# Designing a Minibinder Against Anthranilate Synthase Component II

The target is anthranilate synthase component II from Bacteroidota, the subunit that in many organisms releases ammonia from glutamine for tryptophan synthesis. The sequence used here may be one domain of it. These structures and rankings come from prediction; nothing here was measured at the bench.

Target sequence: MQVLIIDNNDSFTYNIVNILRNIENVNFDVLLTNKISIDTLQSYDKIIISPGPGKPCDFPLLNDVITCCIKTKKPLLGVCLGHQTICEYFGGELVQLKSVIHGQKHLVQINNNSYIYKSLPANIEVGLYHSWTINPKTLPNCLEITGITSDKRLMSIKHKEYDIYGLQFHPESFMTKYGNKILENFIKI

Starting minibinder, 65 residues: QPSFPYGLSSEEAAQLLVDMAEEQGLDAEEVRRVLKKFNDPQLYEMYRYFKQQPELMREFVEENQ

This is the structural model for those sequences.
């Protein structure tokens, strides 16, 4: 199993690395976004887009990564910024939160029929670190909601056709109790 | 290769967490055993979280024993 972690120059990327190190038969590389080539994606079975500072428009090459994953049917996971990039790629609109979330624990109702959530309870605690979110009223028809808070904040999505997943929360955070299992489930697709 | 935040070692982050926990009346050795379950970036994350909300440390330690 060959996994590429696309690093948007984020301190949380190495939380993800530490989780993957504990999964058997997984090899992975970490590449900065400005070091990737679309041709080199052919060497990887699965792609993870890390969290990062700023907005999707600061990382335009990531749209080409998503296009490549669609064409090649490679499983793709976007975390925080990566989630926002995937949602925006398909037509979702970013909105800025009134207040930046600098680490908060929240309860998320998940669709545990979704593959990455298999064997998890219907409500999970997650860690949040973001200042932008997707307006759920703008979510395109090709994306389904797989995680949402009680006050209707969008927390995760899956593409209805492809193995493309987005998480607004941080599965790699200490606050996300089942984060290791979520990442392990993605890797095993 | 990014340095772990501000050059803070995992040992230093763990000690800061132990110090904060002792201020909350928690046993230092018990806290150290709990912290061994977490990787270096998570320890820094925990330090930032509990610095703002030290009163939550008791429940956290109890849940992770």
């Amino acid at each position: 199993m060959q996994v590429l972690i696309i690093d948007n120059n984020d301190s949380f990327t190495y939380n993800i690395v530490n989780i993957l190190r504990n999964i058997e038969n997984v090899n992975f590389d970490v590449l900065l976004t400005n070091k990737i080539s679309i041709d080199t994606l052919q060497s990887y079975d699965k792609i993870i887009i890390s969290p990062g500072p700023g907005k999707p428009c600061d990382f335009p090459l990531l749209n080409d990564v998503i296009t490549c994953c669609i064409k090649t049917k490679k499983p793709l996971l976007g975390v925080c910024l990566g989630h926002q990039t995937i949602c925006e790629y398909f037509g979702g609109e970013l909105v800025q939160l009134k207040s930046v979330i600098h680490g908060q624990k929240h309860l998320v109702q998940i669709n545990n029929n979704s593959y990455i959530y298999k064997s998890l309870p219907a409500n999970i605690e997650v860690g949040l670190y973001h200042s932008w979110t997707i307006n759920p009223k703008t979510l395109p028809n090709c994306l389904e909601i797989t995680g949402i808070t009680s006050d209707k904040r969008l927390m995760s999505i899956k593409h209805k056709e492809y193995d493309i997943y987005g998480l607004q929360f941080h599965p790699e955070s200490f606050m996300t109790k089942y984060g290791n299992k979520i990442l392990e489930n993605f890797i095993k697709i | 290769q990014p340095s772990f935040p501000y050059g803070l070692s995992s040992e230093e982050a763990a000690q800061l967490l132990v110090d904060m926990a002792e201020e909350q009346g928690l046993d230092a050795e018990e806290v150290r055993r709990v912290l061994k379950k977490f990787n270096d970036p998570q320890l820094y994350e925990m330090y930032r979280y509990f610095k703002q909300q030290p009163e939550l440390m008791r429940e956290f330690v109890e849940e992770n024993q």

The starting design sits mainly on its third helix, which runs over a target surface built from several segments. At its center, binder E45 packs on target F12, Y129, S173 and F174. It also hydrogen-bonds to Y129, S173 and the backbone of F174. Around it, binder F38, Q42, M46, Y49, F50 and F60 all touch target F174, an exposed aromatic ring in a loop. Q42 adds a hydrogen bond to the backbone of E172, and Y49 also reaches G103 and M175.

At the other edge, binder P2, N39 and P41 lie against the target helix that carries Y14, N15 and N18. The surface is therefore mixed: greasy around F174, polar around N15, N18 and S173. Each variant below is compared with the reference, meaning the best design so far.

## F50Y

The first variant carries the mutation F50Y, on helix 3. Its predicted binding is essentially unchanged, and the starting design remains the reference. F50 packs on target F174, and Y50 does the same. Tyrosine keeps the aromatic ring and adds a hydroxyl, which gains no new contact here. The likely reading is that the ring is what matters to F174.

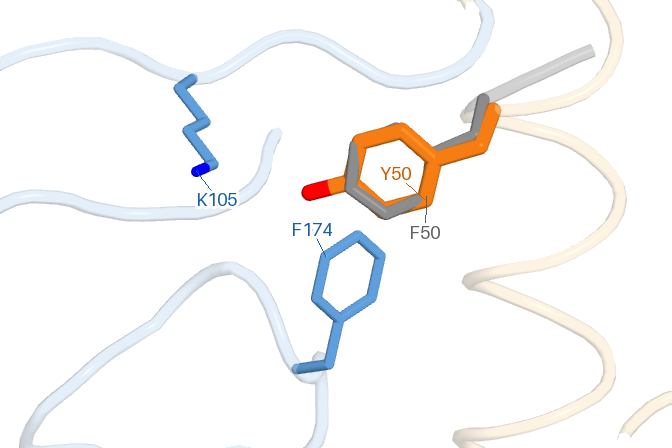
F50Y beside target residues K105 and F174, with the old side chain in gray, the new one in orange and the target in blue. Only one of the repeated predictions is pictured each time, with dashes for its possible hydrogen bonds; only those that persist from model to model count as bonds in the text.

## E45K and Y49N

This variant combines E45K and Y49N, both on helix 3. It is predicted to destabilize the complex, so the reference stands. In the reference, E45 holds its hydrogen bonds to target Y129, S173 and F174, while Y49 packs on G103, F174 and M175. The model gives no dependable placement for the variant, so its new contacts cannot be read. One mutation reverses a charge and the other removes an aromatic ring; either could plausibly hurt, and the pair does not show which does.

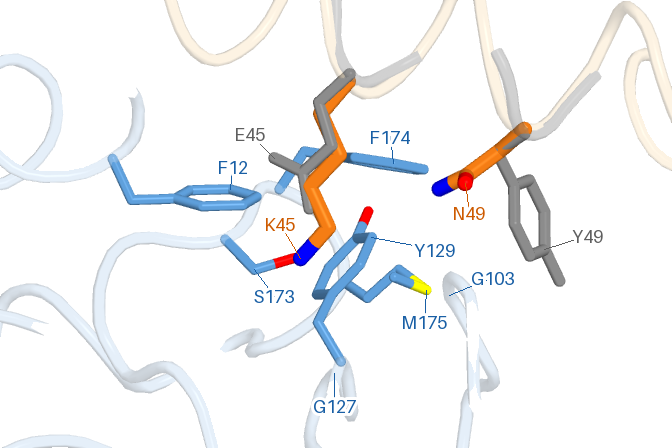
E45K and Y49N, laid onto the earlier design's pose, near target residues F12, Y129, S173, F174 and M175.

## Q42Y and E45A

Here Q42Y and E45A are made together, one helical turn apart. The variant underperforms the reference in silico and is set aside. Q42 hydrogen-bonds to the backbone of target E172 and packs on F174; E45 makes the central polar contacts. Alanine cannot form side-chain hydrogen bonds, which probably contributes to the loss. The share due to Q42Y remains unknown, because the predicted pose is too uncertain to interpret.

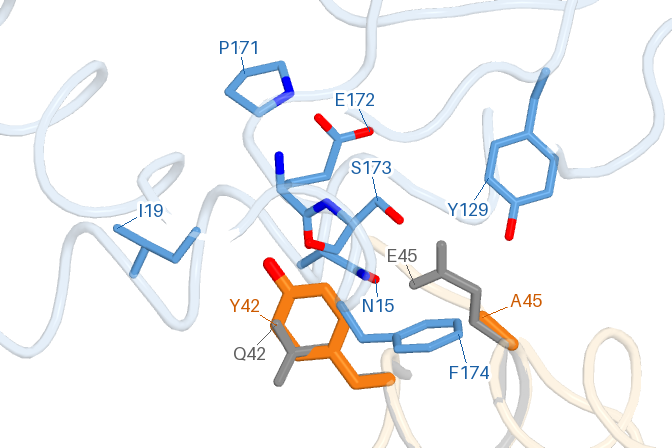
Q42Y and E45A, laid onto the earlier design's pose, near target residues Y129, E172, S173 and F174.

## S10V

S10V lies on helix 1, away from the interface. No real change in predicted binding follows, and the reference is kept. Neither S10 nor V10 makes a steady contact with the target. Binder P41 does pick up packing on target N18, but this small shift brings no clear benefit. The result fits a position that the target does not sense directly.

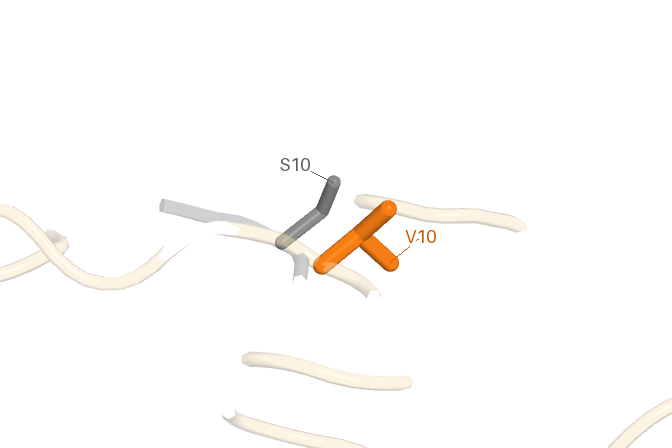
S10V on helix 1, with no target residue close enough to be drawn.

## N39L and F60Y

This variant pairs N39L, in the loop before helix 3, with F60Y on helix 4. Its binding is predicted to be weaker, and the reference does not change. N39 packs on target N18, and F60 packs on F174. Leucine puts a greasy side chain beside a polar asparagine, a plausible mismatch. F60Y, however, keeps an aromatic ring. The blame cannot be assigned with confidence, since the two were never separated and the variant has no reliable pose.

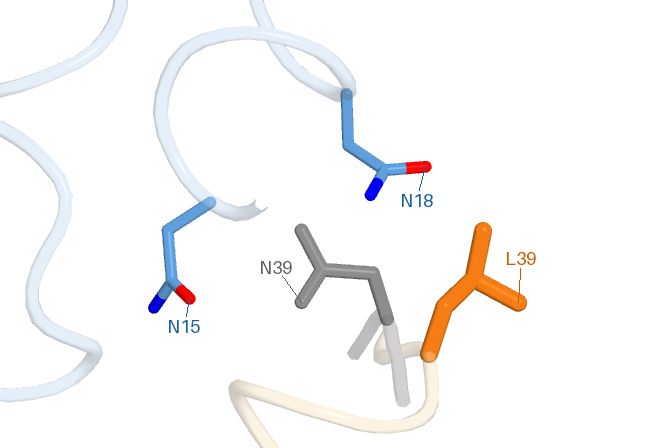
N39L and F60Y, laid onto the earlier design's pose, with target residues N15 and N18 drawn.

## P41Y and Y49F

P41Y changes the start of helix 3, and Y49F removes a hydroxyl farther along it. Together they are predicted to stabilize the complex, and this variant becomes the reference. P41 packs on target Y14 and N15; Y41 touches both and adds N18. F49 keeps all of Y49's contacts with G103, F174 and M175, so the hydroxyl seems dispensable there. Binder E45 also gains a hydrogen bond to target N15. The wider reach of Y41 may help, but the gain belongs to the pair.

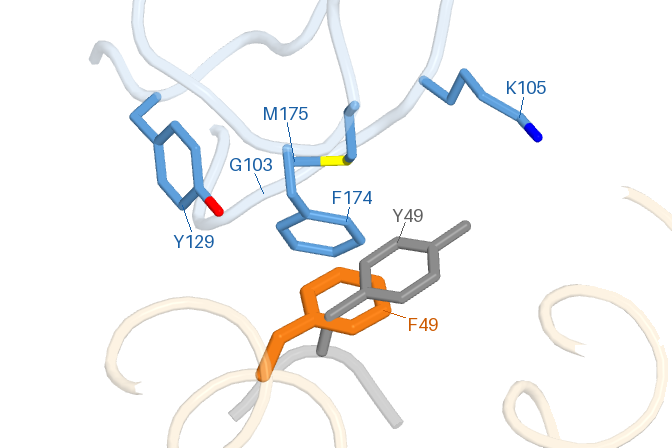
Y49F, from the variant that also carries P41Y, near target residues G103, K105, Y129, F174 and M175.

## Y41L

Y41L returns to the position just changed. The variant is predicted to weaken binding, so Y41 stays in the reference. Y41 packs on target Y14, N15 and N18. Leucine is still bulky and greasy, but it lacks both the aromatic ring and the hydroxyl, which may suit this partly polar patch less well. How L41 would sit is unclear from the model.

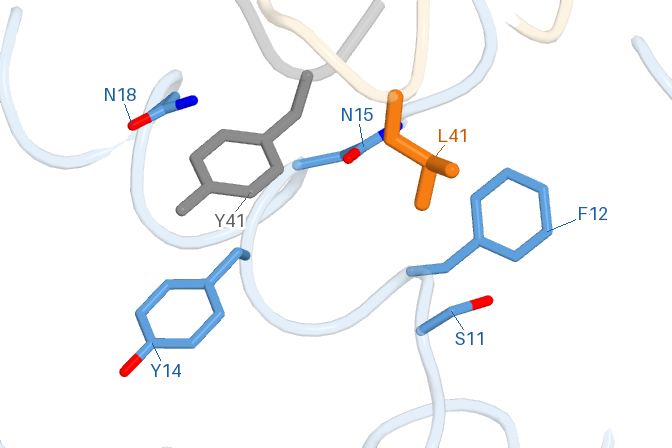
Y41L near target residues S11, F12, Y14, N15 and N18.

## E63M

E63M falls on helix 4, at the rim of the interface. In silico, it does worse than the reference, which is retained. E63 forms a salt bridge with target K105. Methionine has no charge and cannot replace that attraction, the most likely reason for the drop. No trustworthy arrangement of M63 emerges to show what takes its place.

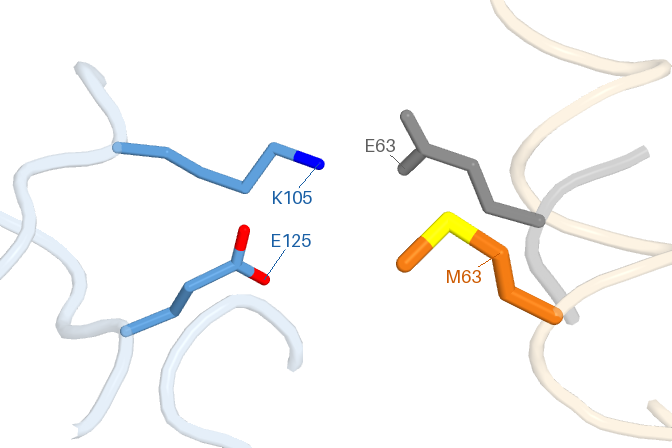
E63M near target residues K105 and E125.

## E45R

E45R is made alone, which makes it a clean test of the central glutamate. The predicted loss is large, and the reference is unchanged. E45 packs on target F12, Y129, S173 and F174, and hydrogen-bonds to N15, Y129, S173 and the backbone of F174. Arginine is longer and carries the opposite charge, so it probably cannot reproduce this network. The model finds no convincing position for it.

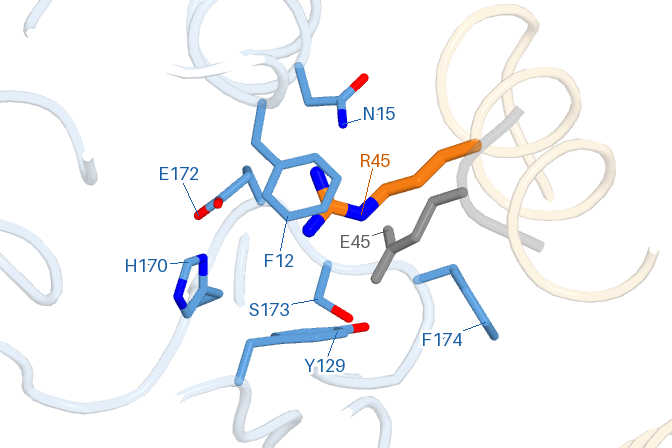
E45R near target residues F12, N15, Y129, E172, S173 and F174.

## F49R and F60M

F49R and F60M alter two residues that both pack on target F174. The variant falls far behind the reference in predicted binding and is not carried forward. F49 also covers G103 and M175. Arginine brings a positive charge into this greasy contact, while methionine stays greasy but loses the ring. The charge looks like the harsher change, though no variant isolates it, and the uncertain pose offers no further clue.

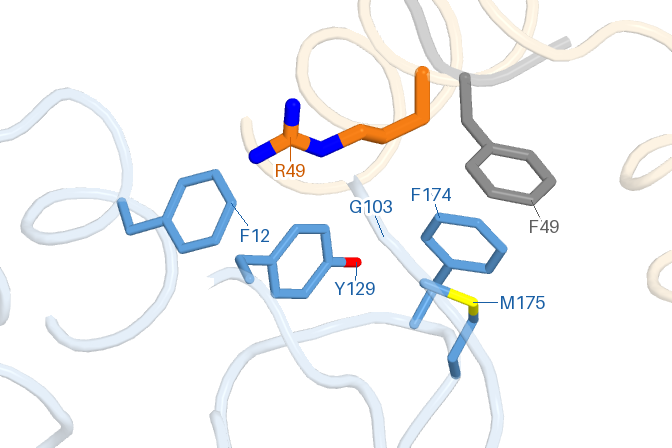
F49R, from the variant that also carries F60M, near target residues F12, G103, Y129, F174 and M175.

## E45W and M46V

E45W and M46V change neighbors on helix 3. Together they are predicted to destabilize the complex severely, and the reference holds. E45 supplies the hydrogen bonds described above, and M46 packs on target F174. Tryptophan is much larger than glutamate and has no negative charge, so it is poorly matched to those polar partners. M46V also shortens a greasy side chain, and its own effect cannot be separated.

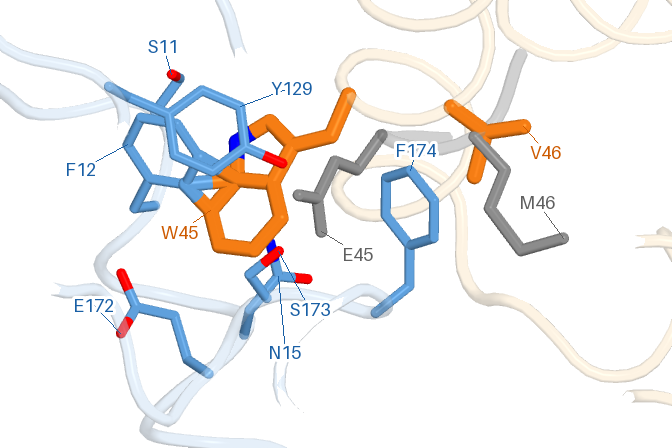
E45W and M46V near target residues F12, N15, Y129, E172, S173 and F174.

## E45K and R48I

E45K returns, this time with R48I. The combination does far worse than the reference in silico, which again stays in place. R48 has no steady contact with the target, whereas E45 sits at the center of the interface. That contrast points toward the lysine, whose charge is opposite to glutamate's. It remains an inference, because R48I was not tried alone and neither new side chain is placed reliably.

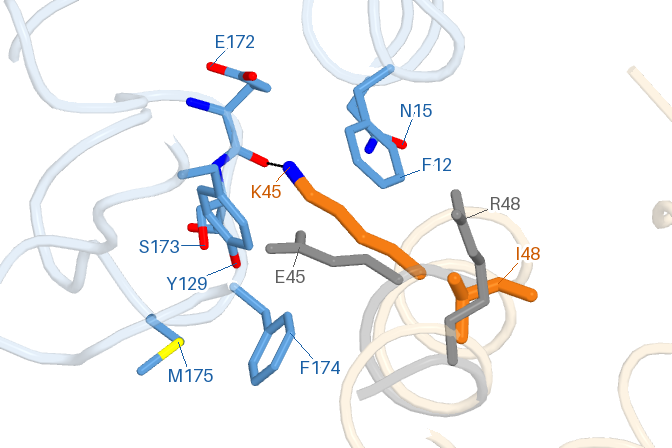
E45K and R48I near target residues F12, N15, Y129, S173, F174 and M175.

## Y41G

Y41G removes the whole side chain at the start of helix 3. The variant is predicted to strengthen binding by a wide margin and becomes the reference. G41 has only marginal contact with target Y14, N15 and N18, where Y41 had packed. Elsewhere, binder P2 now packs on V17 and V30, and F4 packs on Y14. A plausible reason is that the missing bulk lets the binder's N-terminal segment come closer, trading one side chain's contacts for several others.

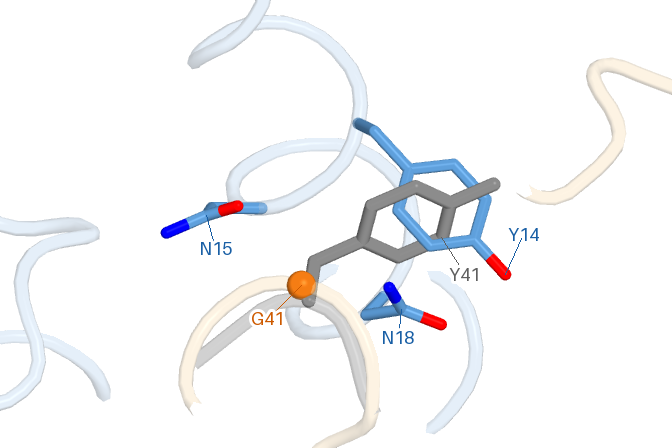
Y41G near target residues Y14, N15 and N18.

## K36A and N39Q

K36A lies on helix 2, and N39Q in the loop that follows. The pair outperforms the reference in silico and replaces it. Position 36 has no steady target contact before or after. N39 packs on target N18; Q39 keeps that packing and adds a hydrogen bond to the N18 backbone. Binder Q1 also packs on F28, P2 on Y14, and D40 hydrogen-bonds to Y14, while E45 loses its bond to N15. The longer amide of Q39 is a likely contributor, but K36A was not tested apart from it.

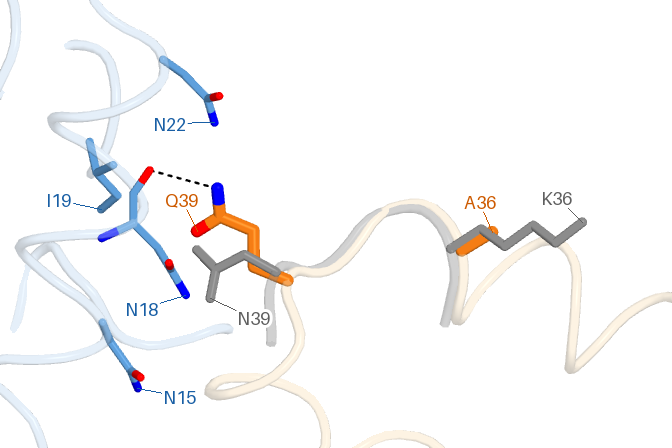
K36A and N39Q near target residues N15, N18, I19 and N22.

## F38L and E45M

This variant joins F38L, in the loop, to E45M on helix 3. Predicted binding drops sharply, and the reference is kept. F38 packs on target F174, and E45 hydrogen-bonds to Y129, S173 and the F174 backbone. Methionine offers neither charge nor comparable hydrogen bonding, a probable source of trouble. Leucine's loss of the ring may add to it, but the two effects are not resolved and the pose is doubtful.

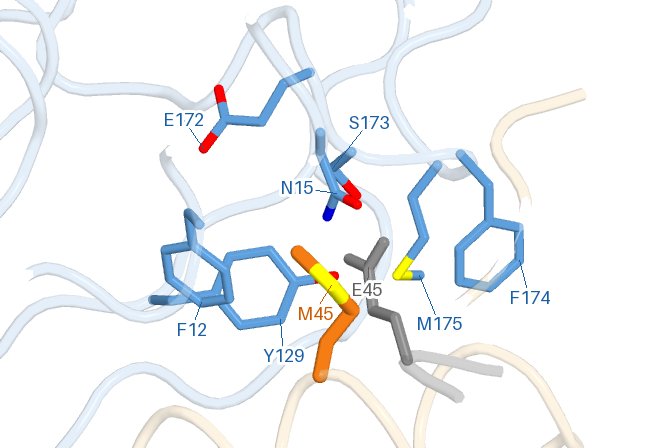
E45M, from the variant that also carries F38L, near target residues F12, Y129, S173, F174 and M175.

## Y6H

Y6H alters the N-terminal loop. It is predicted to weaken binding greatly, so the reference remains. Y6 packs on target S11 and hydrogen-bonds to its backbone and to N15; H6 makes no steady contact. Nearby, binder Q1 loses its contacts with R21 and F28, and P2 loses V17. Histidine's smaller ring, without tyrosine's hydroxyl, apparently fails to hold this segment in place.

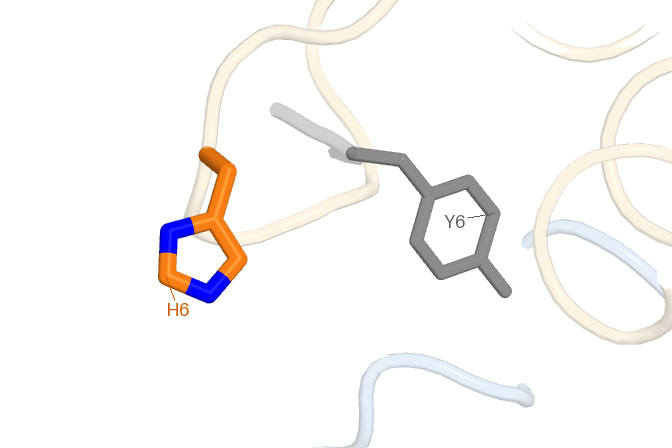
Y6H, with the old binder laid onto the new pose and no target residue close enough to be drawn.

## The Final Design

The best design is therefore the starting sequence with K36A, N39Q, P41G and Y49F. It is predicted to bind far better than the start, and its modelled interface is well defined.

Final sequence: QPSFPYGLSSEEAAQLLVDMAEEQGLDAEEVRRVLAKFQDGQLYEMYRFFKQQPELMREFVEENQ

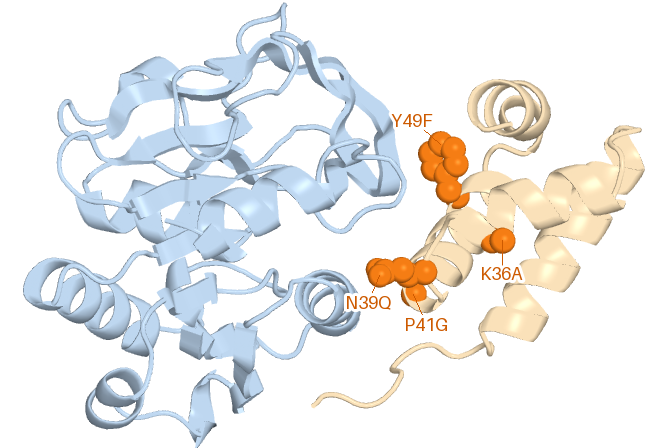
The whole final complex, with the target in pale blue, the binder in pale orange and the side chains that differ from the start as orange spheres.

## What This Target Wants from a Binder

The predictions favor a glutamate at position 45, facing target Y129, S173 and F174. Every replacement tried there, whether positive, small or greasy, accompanies a loss. E45R shows this alone; the others came with second mutations.

Around target F174, they favor a greasy, mostly aromatic surface from binder F38, M46, F49, F50 and F60. Phenylalanine and tyrosine are interchangeable at position 50, and phenylalanine is compatible with position 49. Variants placing asparagine or arginine at 49 do worse, though always alongside another mutation. Q42, which bonds to the E172 backbone, is best left alone until Q42Y is tested separately.

Along the target helix bearing Y14, N15 and N18, the predictions favor little bulk at position 41: glycine beats tyrosine, and leucine does worse than tyrosine. Position 39 appears to suit a polar side chain that can reach the N18 backbone. The N-terminal segment then matters, with Y6 held by S11 and N15, and P2 and F4 adding greasy contacts.

At the rim, an acid at position 63 is favored near K105 in the one test made. That salt bridge is not among the final design's main contacts, so its weight there is uncertain. Above all, the predictions advise against putting positive charge at the center of this interface, or giving up polar partners for grease.